# A nanobody on the aromatic face of cold shock protein A

The nanobody covered a patch of exposed aromatic side chains on the strands of a probable cold shock protein A from Mycobacteriaceae, along with the polar loops beside it. Every structure and effect on binding described here was computed rather than measured.

Target sequence: MAQGTVKWFNGEKGFGFIAPDSGDQDLFVHYSEIQGSGFKSLEENQRVQFEVGQGPKGPQATQVSAV

Starting nanobody: EVQLVESGGGLVQPGGSLRLSCAASGRTSIIKSMAWFRQAPGQEREFVAGILVLWGVTLYADSVRGRFTNSRDNSKNTLYLQMNSLRAEDTAVYYCAASRSYSLTWLVKAEKMDYWGQGTLVTVSS

Predicted complex (target, then binder):
């Protein structure tokens, strides 16, 4: 379980990027990985926790939830 | 290996416009992001604008937001910087940089860039 800060998110396009606390490169996040019910979106500078996974275009965040 | 060549610098009056180009050649498929940095005499190199190649997501330094537009022609592997409403403080050598990373956090950090061009001088003076 890693933590980080949302760097950028576009709710209309349904994706964004998370800057991990580790200082590694940012992780792509698709809205479908956002946990919870209702409208799945993130805000800039929001604190989140997540698992690090691999997608077809490189590393991505999965199981993303607010902390 | 990757080579970056800037062009389009010159002398321009305050309020004027200039368009910079950065042509990438060589192993361009490894480039995941590109950025413009600039350096005025006696100053550290500062981030101006950048782009993530795959998604087209752009960032701008606050000092240039609304005046500069960053864009990329994927078919030519060329990064452009359209500079409008130029001011004396925009005078600097402008450098094109590229990285193998698509991190927005790293895009603004000169030390995270893998490849650099030689620079092109922009002088804004009446």
């Amino acid at each position: 379980m890693a933590q980080g800060t949302v760097k950028w998110f576009n709710g209309e396009k349904g994706f964004g990027f998370i800057a991990p606390d580790s200082g590694d490169q940012d992780l792509f996040v698709h809205y479908s990985e956002i946990q919870g019910s209702g409208f799945k979106s993130l805000e800039e500078n929001q604190r989140v926790q997540f698992e690090v996974g691999q997608g077809p275009k490189g590393p991505q965040a999965t199981q993303v939830s607010a902390v | 290996e990757v080579q970056l060549v800037e062009s389009g610098g010159g002398l321009v009056q305050p309020g004027g416009s200039l368009r910079l180009s950065c042509a990438a050649s060589g192993r361009t498929s490894i480039i995941k992001s590109m950025a413009w940095f600039r350096q005025a005499p006696g100053q550290e190199r500062e981030f101006v604008a950048g782009i993530l190649v795959l998604w087209g997501v752009t960032l701008y330094a606050d000092s240039v937001r609304g005046r500069f537009t960053n864009s990329r022609d994927n078919s030519k592997n060329t990064l452009y910087l359209q500079m409008n409403s130029l001011r004396a403080e925009d005078t600097a050598v402008y450098y094109c940089a590229a990285s193998r990373s698509y991190s927005l956090t790293w895009l603004v950090k000169a030390e995270k860039m893998d490849y650099w061009g030689q620079g092109t001088l922009v002088t804004v003076s009446s």

Numbering runs sequentially along each chain, not by an antibody scheme. The binder's CDR2 lay over target W8, F15, F17, F28 and K57. Its CDR3 shared W8 and F17 and hydrogen-bonded to the target loop from G23 to D26. Each round mutated the parent, meaning the best design so far.

## CDR3 and the target's acidic loop

Round 1 changed L to P at position 104 and W to K at 106. L104 had touched target K7, W8 and F17 and bonded to D26 through its backbone; W106 had lain along target G23 to Q25. The predicted call was that binding went sharply down. No reliable pose emerged. Proline lacks a backbone NH, so it may have broken the bond to D26.

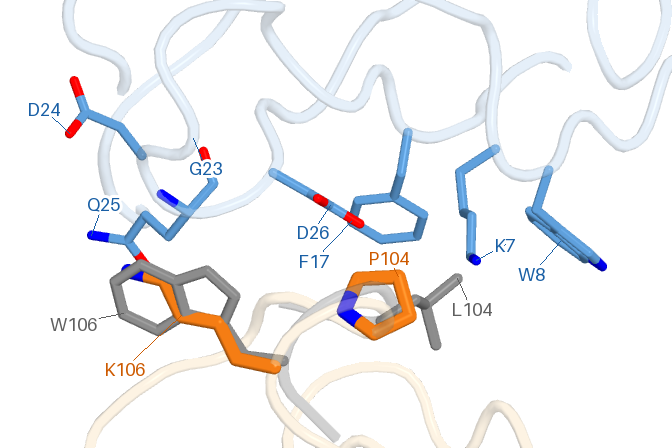
L to P at 104 and W to K at 106, overlaid on the parent's pose, with old side chains gray, new ones orange and target residues, including W8, F17 and D26, blue. These views use one predicted model apiece and draw its polar contacts as dashes; only those that persist from model to model count as bonds in the text.

Round 2 changed Y to I at position 102 and S to R at 103. Y102 had contacted target F17 and P59, while S103 had hydrogen-bonded to target D26. The modelled complex was far less stable, and its geometry was uncertain. Losing a ring or crowding the serine's site could have been responsible.

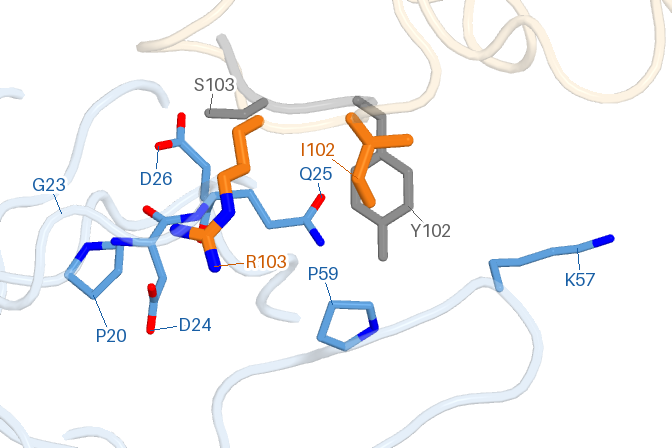
Y to I at 102 and S to R at 103, overlaid on the parent's pose near target Q25, D26 and P59.

Round 3 changed L to F at position 52, which had rested on target F17, and S to A at 103, a partner of target D26. The variant was predicted to bind much less strongly than the parent and could not be placed with confidence. Alanine's lack of a hydroxyl was one plausible cause, phenylalanine's bulk another.

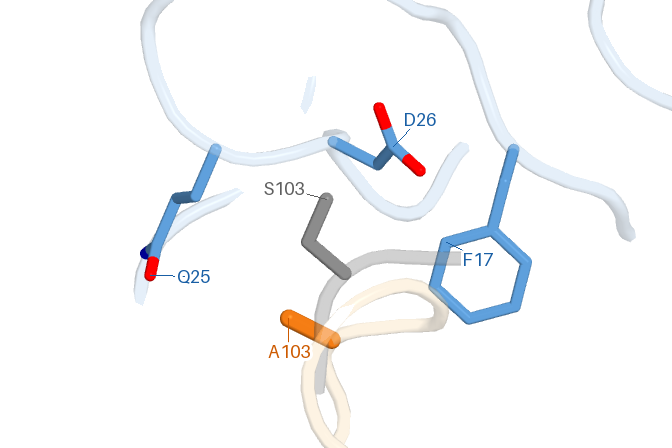
S to A at 103, with target F17, Q25 and D26.

Round 4 changed V to I at position 57, S to D at 101, W to K at 106 and L to I at 107. V57 had touched target W8, S101 and W106 had met target Q25, and L107 had no lasting partner. The set seemed to diminish predicted affinity greatly. No dependable pose resulted; aspartate may have been unwelcome near the acidic loop.

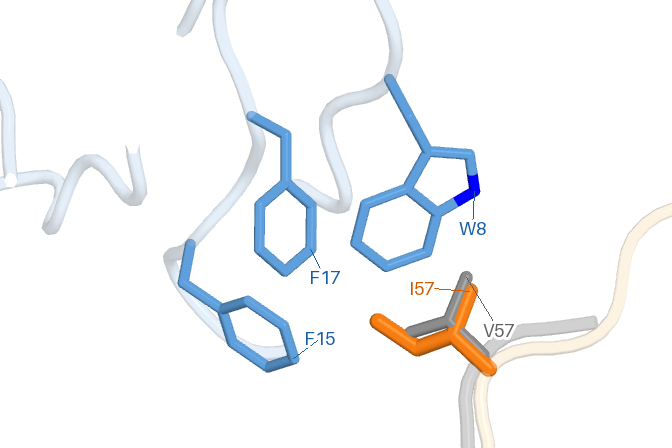
V to I at 57, overlaid on the parent's pose near target W8, F15 and F17.

Round 5 changed L to Y at position 52 and S to H at 103, previously against target F17 and D26 respectively. The substitutions greatly reduced computed affinity and left the binding mode unresolved. Either ring may have been too large for its site.

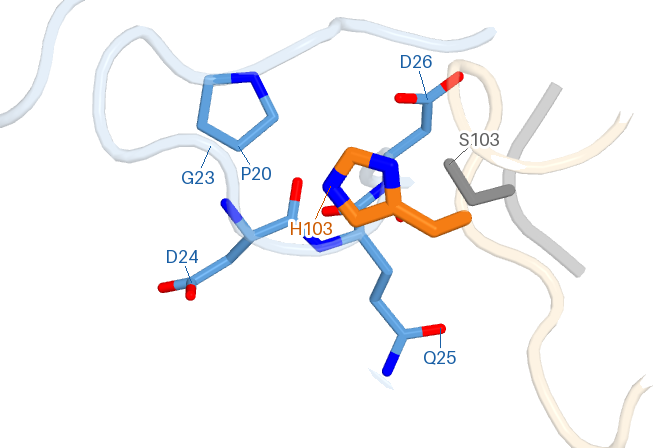
S to H at 103, overlaid on the parent's pose near target G23 to D26.

## The aromatic face and its rim

Round 6 changed L to F at position 54, V to N at 57, S to T at 101 and Y to F at 102. Their target partners had been, in order, K57, W8, Q25, and F17 with P59. This binder was expected to stick far worse than the parent. With no trustworthy pose, poorer nonpolar packing on target W8 was only one possible reason.

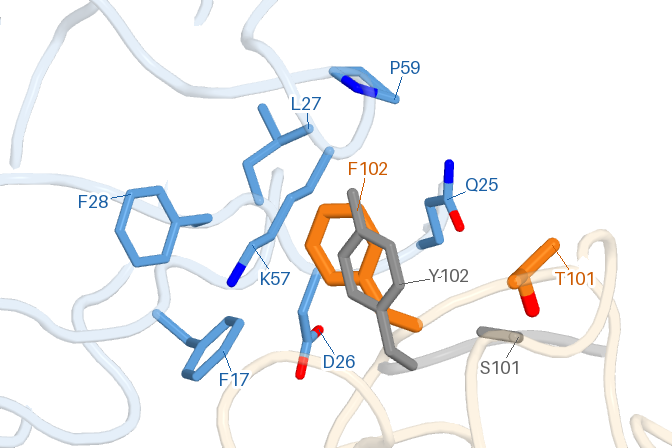
Y to F at 102 and S to T at 101, with target F17, Q25 and P59.

Round 7 changed S to A at position 99, which had no regular contact, and Y to W at 102, which had touched target F17 and P59 and bonded to the latter's backbone. The prediction was that binding went up, and the variant became the parent. W102 packed against target F17, D26, L27, F28, G58 and P59, and hydrogen-bonded to Q25 and the K57 backbone. A99 made no steady contact, and S101 lost its bond to target Q25. The larger ring probably filled the site better, though neither mutation was tested alone.

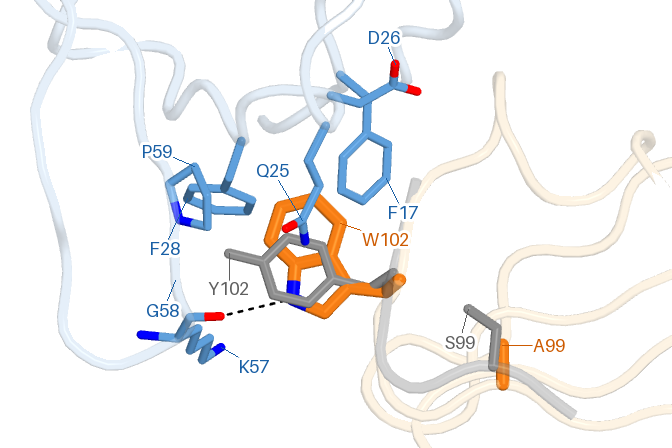
Y to W at 102 and S to A at 99, with target F17, F28, K57 and P59.

Round 8 changed S to V at position 101, by then only grazing target Q25, and L to Y at 104, which had covered target K7, W8 and F17. The modelled complex was more stable, and both mutations were carried forward. V101 packed against target Q25, and Y104 kept the leucine's contacts. Binder V57 gained target F17, while W102 lost target G58 and P59. Valine's added surface, an aromatic neighbour for target W8, or both may have helped.

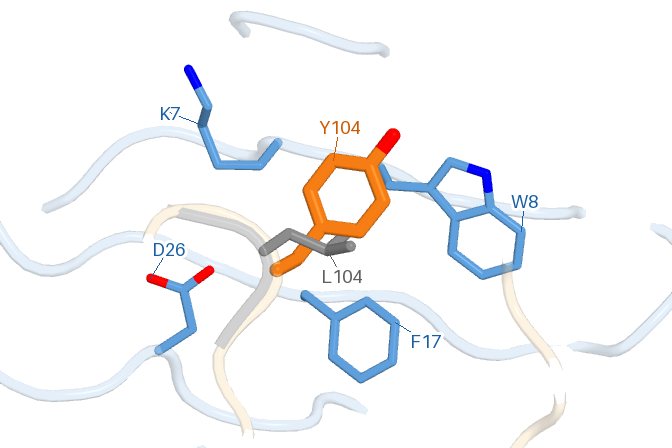
L to Y at 104, with target K7, W8, F17 and D26.

Round 9 changed W to F at position 55 and W to Y at 102. W55 had covered target F15, F17, F28 and K57, and W102 had packed against target F17 and D26 to F28. The variant was predicted to bind far less strongly than the parent. No clear pose emerged, perhaps because the smaller rings left the aromatic face underfilled.

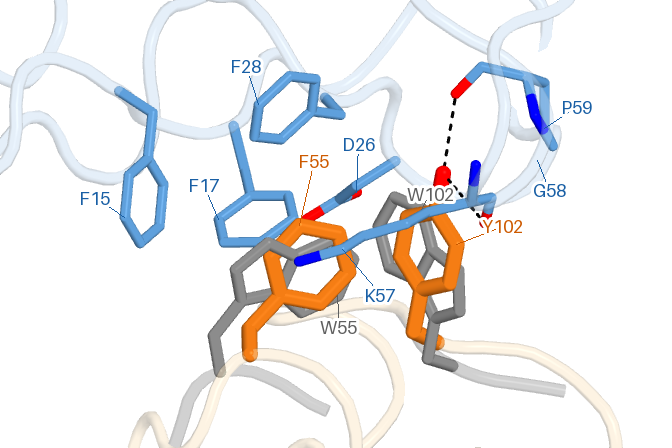
W to Y at 102 and W to F at 55, with target F15, F17 and F28.

## CDR2 and the target's phenylalanines

Round 10 changed V to I at position 53, W to F at 55, G to E at 56 and M to Y at 113. Only W55 had made steady contact, with target F15, F17, F28 and K57. The combination seemed to enhance predicted affinity and became the parent. F55 kept those partners, E56 brushed target K13, I53 and Y113 had no lasting contact, and W106 lost target D24. These contacts did not explain the gain, but tolerance of F55 cast suspicion on Y102 in round 9.

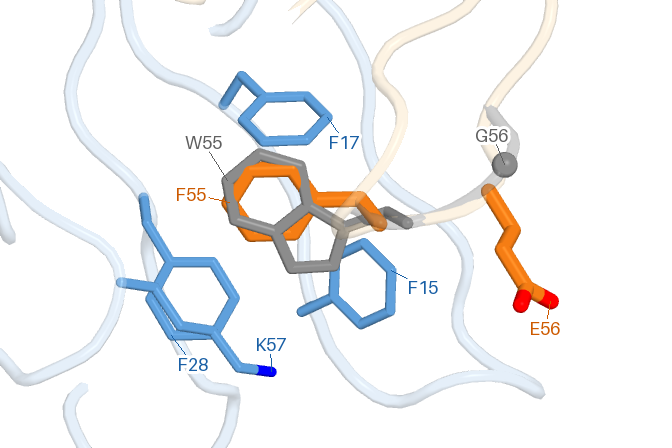
W to F at 55 and G to E at 56, with target F15, F17, F28 and K57.

Round 11 changed L to T at position 52, L to I at 54, E to M at 56 and T to K at 105. The leucines had touched target F17 and K57, E56 had grazed target K13, and T105 had hydrogen-bonded to target D26. The substitutions steeply reduced computed affinity, leaving no credible pose. Despite its complementary charge, lysine may have been unable to replace threonine's short hydrogen bond.

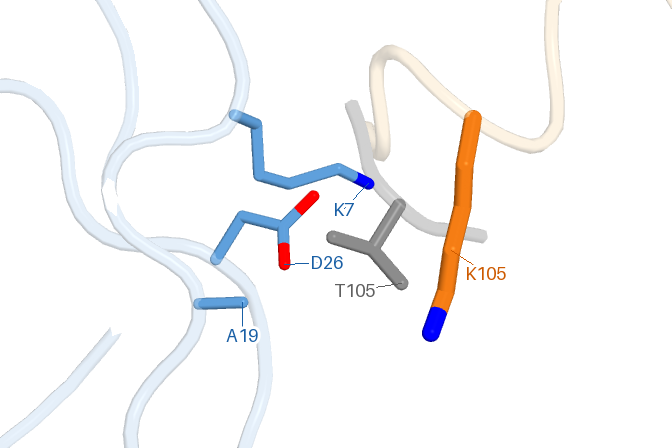
T to K at 105, with target K7, A19 and D26.

Round 12 changed L to M at position 54, F to L at 55, E to S at 56 and V to I at 101. Their target partners had been, respectively, K57, the phenylalanine cluster, K13 (faintly) and Q25. This binder was expected to stick much worse than the parent. M54 lost target K57 and L55 lost target F15, while S56 and I101 kept their predecessors' contacts. Thinner CDR2 packing was the likely cause.

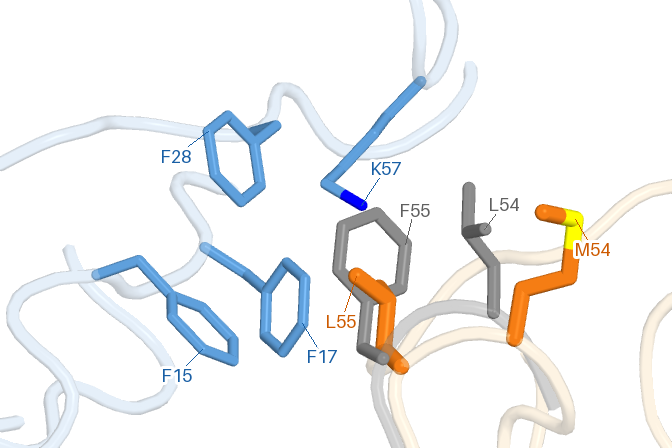
F to L at 55 and L to M at 54, with target F15, F17, F28 and K57.

Round 13 changed F to W at position 55 and W to Y at 102, both previously against target F17 and F28. The computed verdict was that binding went far down. Y102 touched target F17 and P59 but no longer packed against D26, L27 or F28. W55 missed target K57 and V57 lost target F17, although W106 regained target D24. Since W55 had served earlier parents, Y102 was the likelier culprit.

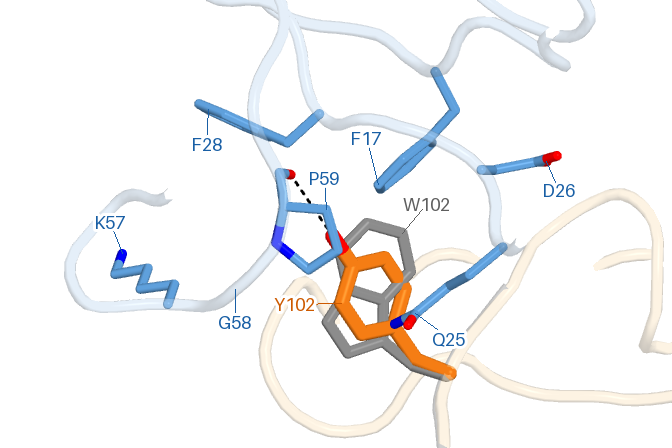
W to Y at 102, with target F17, D26, F28 and P59.

Round 14 changed L to D at position 54, which had leaned on target K57, and F to I at 55, which had covered the target's phenylalanines. The modelled complex was much less stable, with no settled pose. A possible salt bridge apparently could not make up for the loss of nonpolar and aromatic surface.

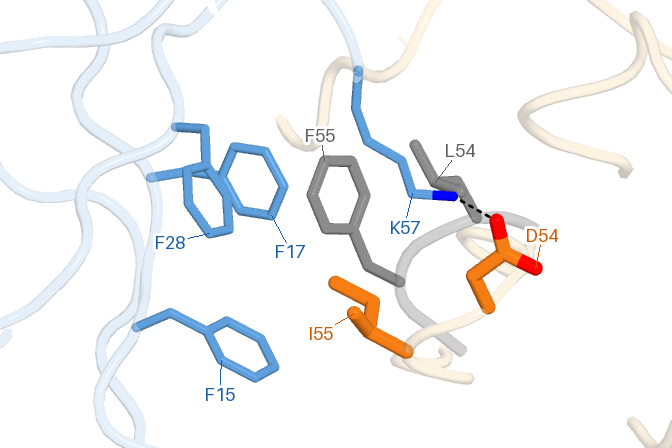
F to I at 55 and L to D at 54, with target F15, F17, F28 and K57.

## Around target F17 and D26

Round 15 changed V to I at position 57, by then against target W8, F15 and F17, and T to A at 105, a partner of target D26. The variant was predicted to bind much more weakly than the parent. I57 touched target W8 and K13 but neither phenylalanine. A105 met target K7 and kept only its backbone bond to D26, while S103 lost its bond to the D26 backbone. Either set of losses could have mattered.

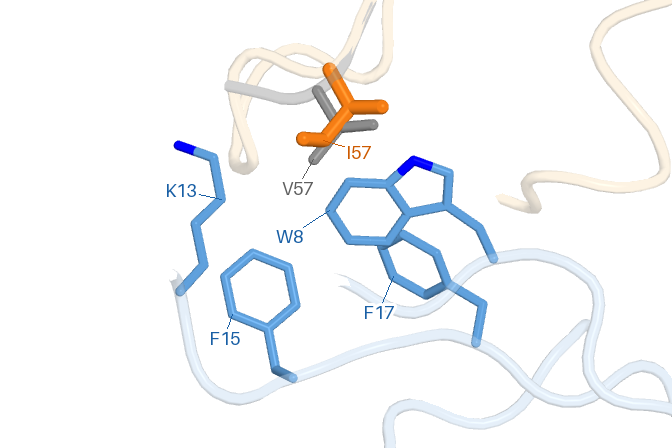
V to I at 57, with target W8, K13, F15 and F17.

Round 16 changed L to I at position 52 and W to Y at 102, both previously on target F17. The pair seemed to diminish predicted affinity severely. Both still reached F17, but Y102 lacked the contacts with target D26 to F28 and the K57 backbone, again suggesting that tryptophan's breadth mattered.

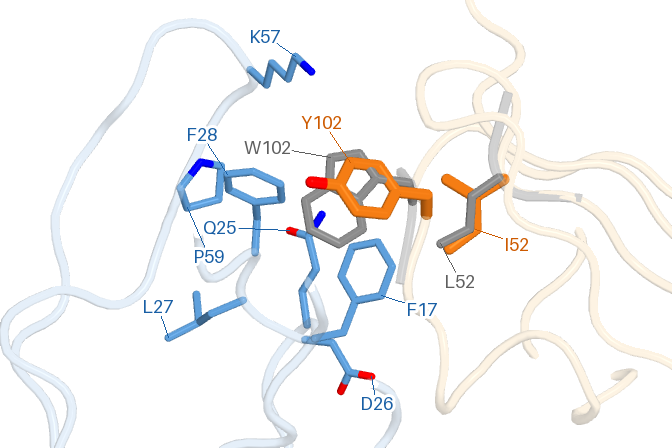
W to Y at 102 and L to I at 52, with target F17, D26, L27 and F28.

Round 17 changed F to N at position 55, formerly on the target's phenylalanines, and S to Q at 103, formerly against target Q25 and D26. The substitutions greatly reduced modelled affinity, and the pose was uncertain. Asparagine was probably too polar for its site, and glutamine may have been too long.

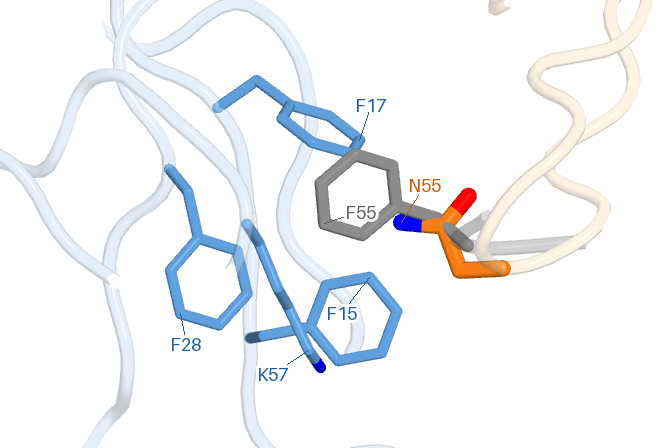
F to N at 55, overlaid on the parent's pose near target F15, F17 and F28.

Round 18 changed F to I at position 55, V to T at 101, W to D at 102 and S to N at 103. F55 and W102 had shared target F17 and F28, while V101 and S103 had met the acidic loop. This binder was expected to stick far worse than the parent. No convincing pose remained, plausibly because the rings were gone and a negative charge had arrived near target D26.

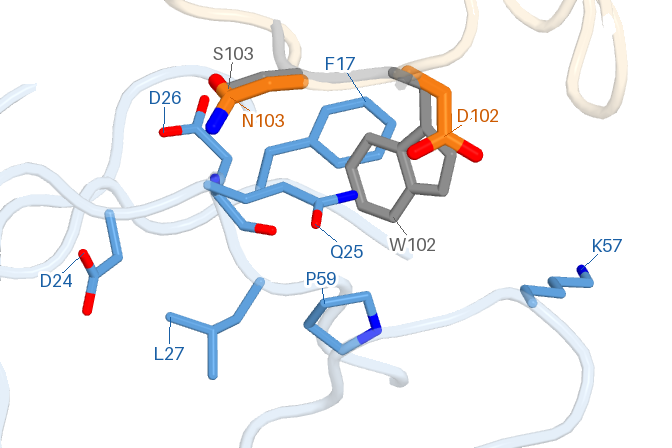
W to D at 102 and S to N at 103, overlaid on the parent's pose near target F17, Q25 and D26.

## The whole interface

The best design arose in round 10 and also carried the mutations of rounds 7 and 8. It had a confidently modelled interface and was predicted to bind far better than the start.

Final sequence: EVQLVESGGGLVQPGGSLRLSCAASGRTSIIKSMAWFRQAPGQEREFVAGILILFEVTLYADSVRGRFTNSRDNSKNTLYLQMNSLRAEDTAVYYCAAARVWSYTWLVKAEKYDYWGQGTLVTVSS

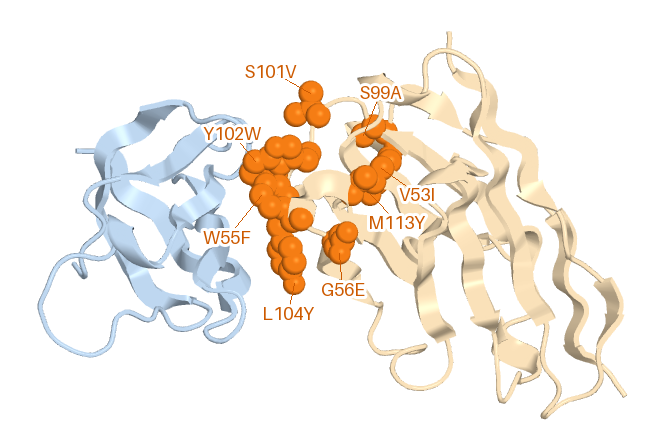
The final complex, with the target pale blue, the binder pale orange and side chains that differ from the start as orange spheres.

The predictions favored aromatic cover for this target's aromatic face: tryptophan at binder position 102 against target F17 and F28, phenylalanine or tryptophan at 55 reaching target F15, and tyrosine at 104 beside target W8. Binder L52, L54, V57 and V101 supplied the surrounding nonpolar packing. At the acidic loop, the predictions favored the small hydroxyl side chains of S103 and T105, bonded to target D26, with W106 against target Q25.

Mutations always came in groups, so each preference was an inference. On that evidence, the predictions favored avoiding smaller residues at binder position 102, nonaromatic ones at 55, proline at 104, lysine at 106, and any replacement of S103 or T105. Even conservative swaps at 52, 54 and 57 appeared only in designs predicted to bind far worse.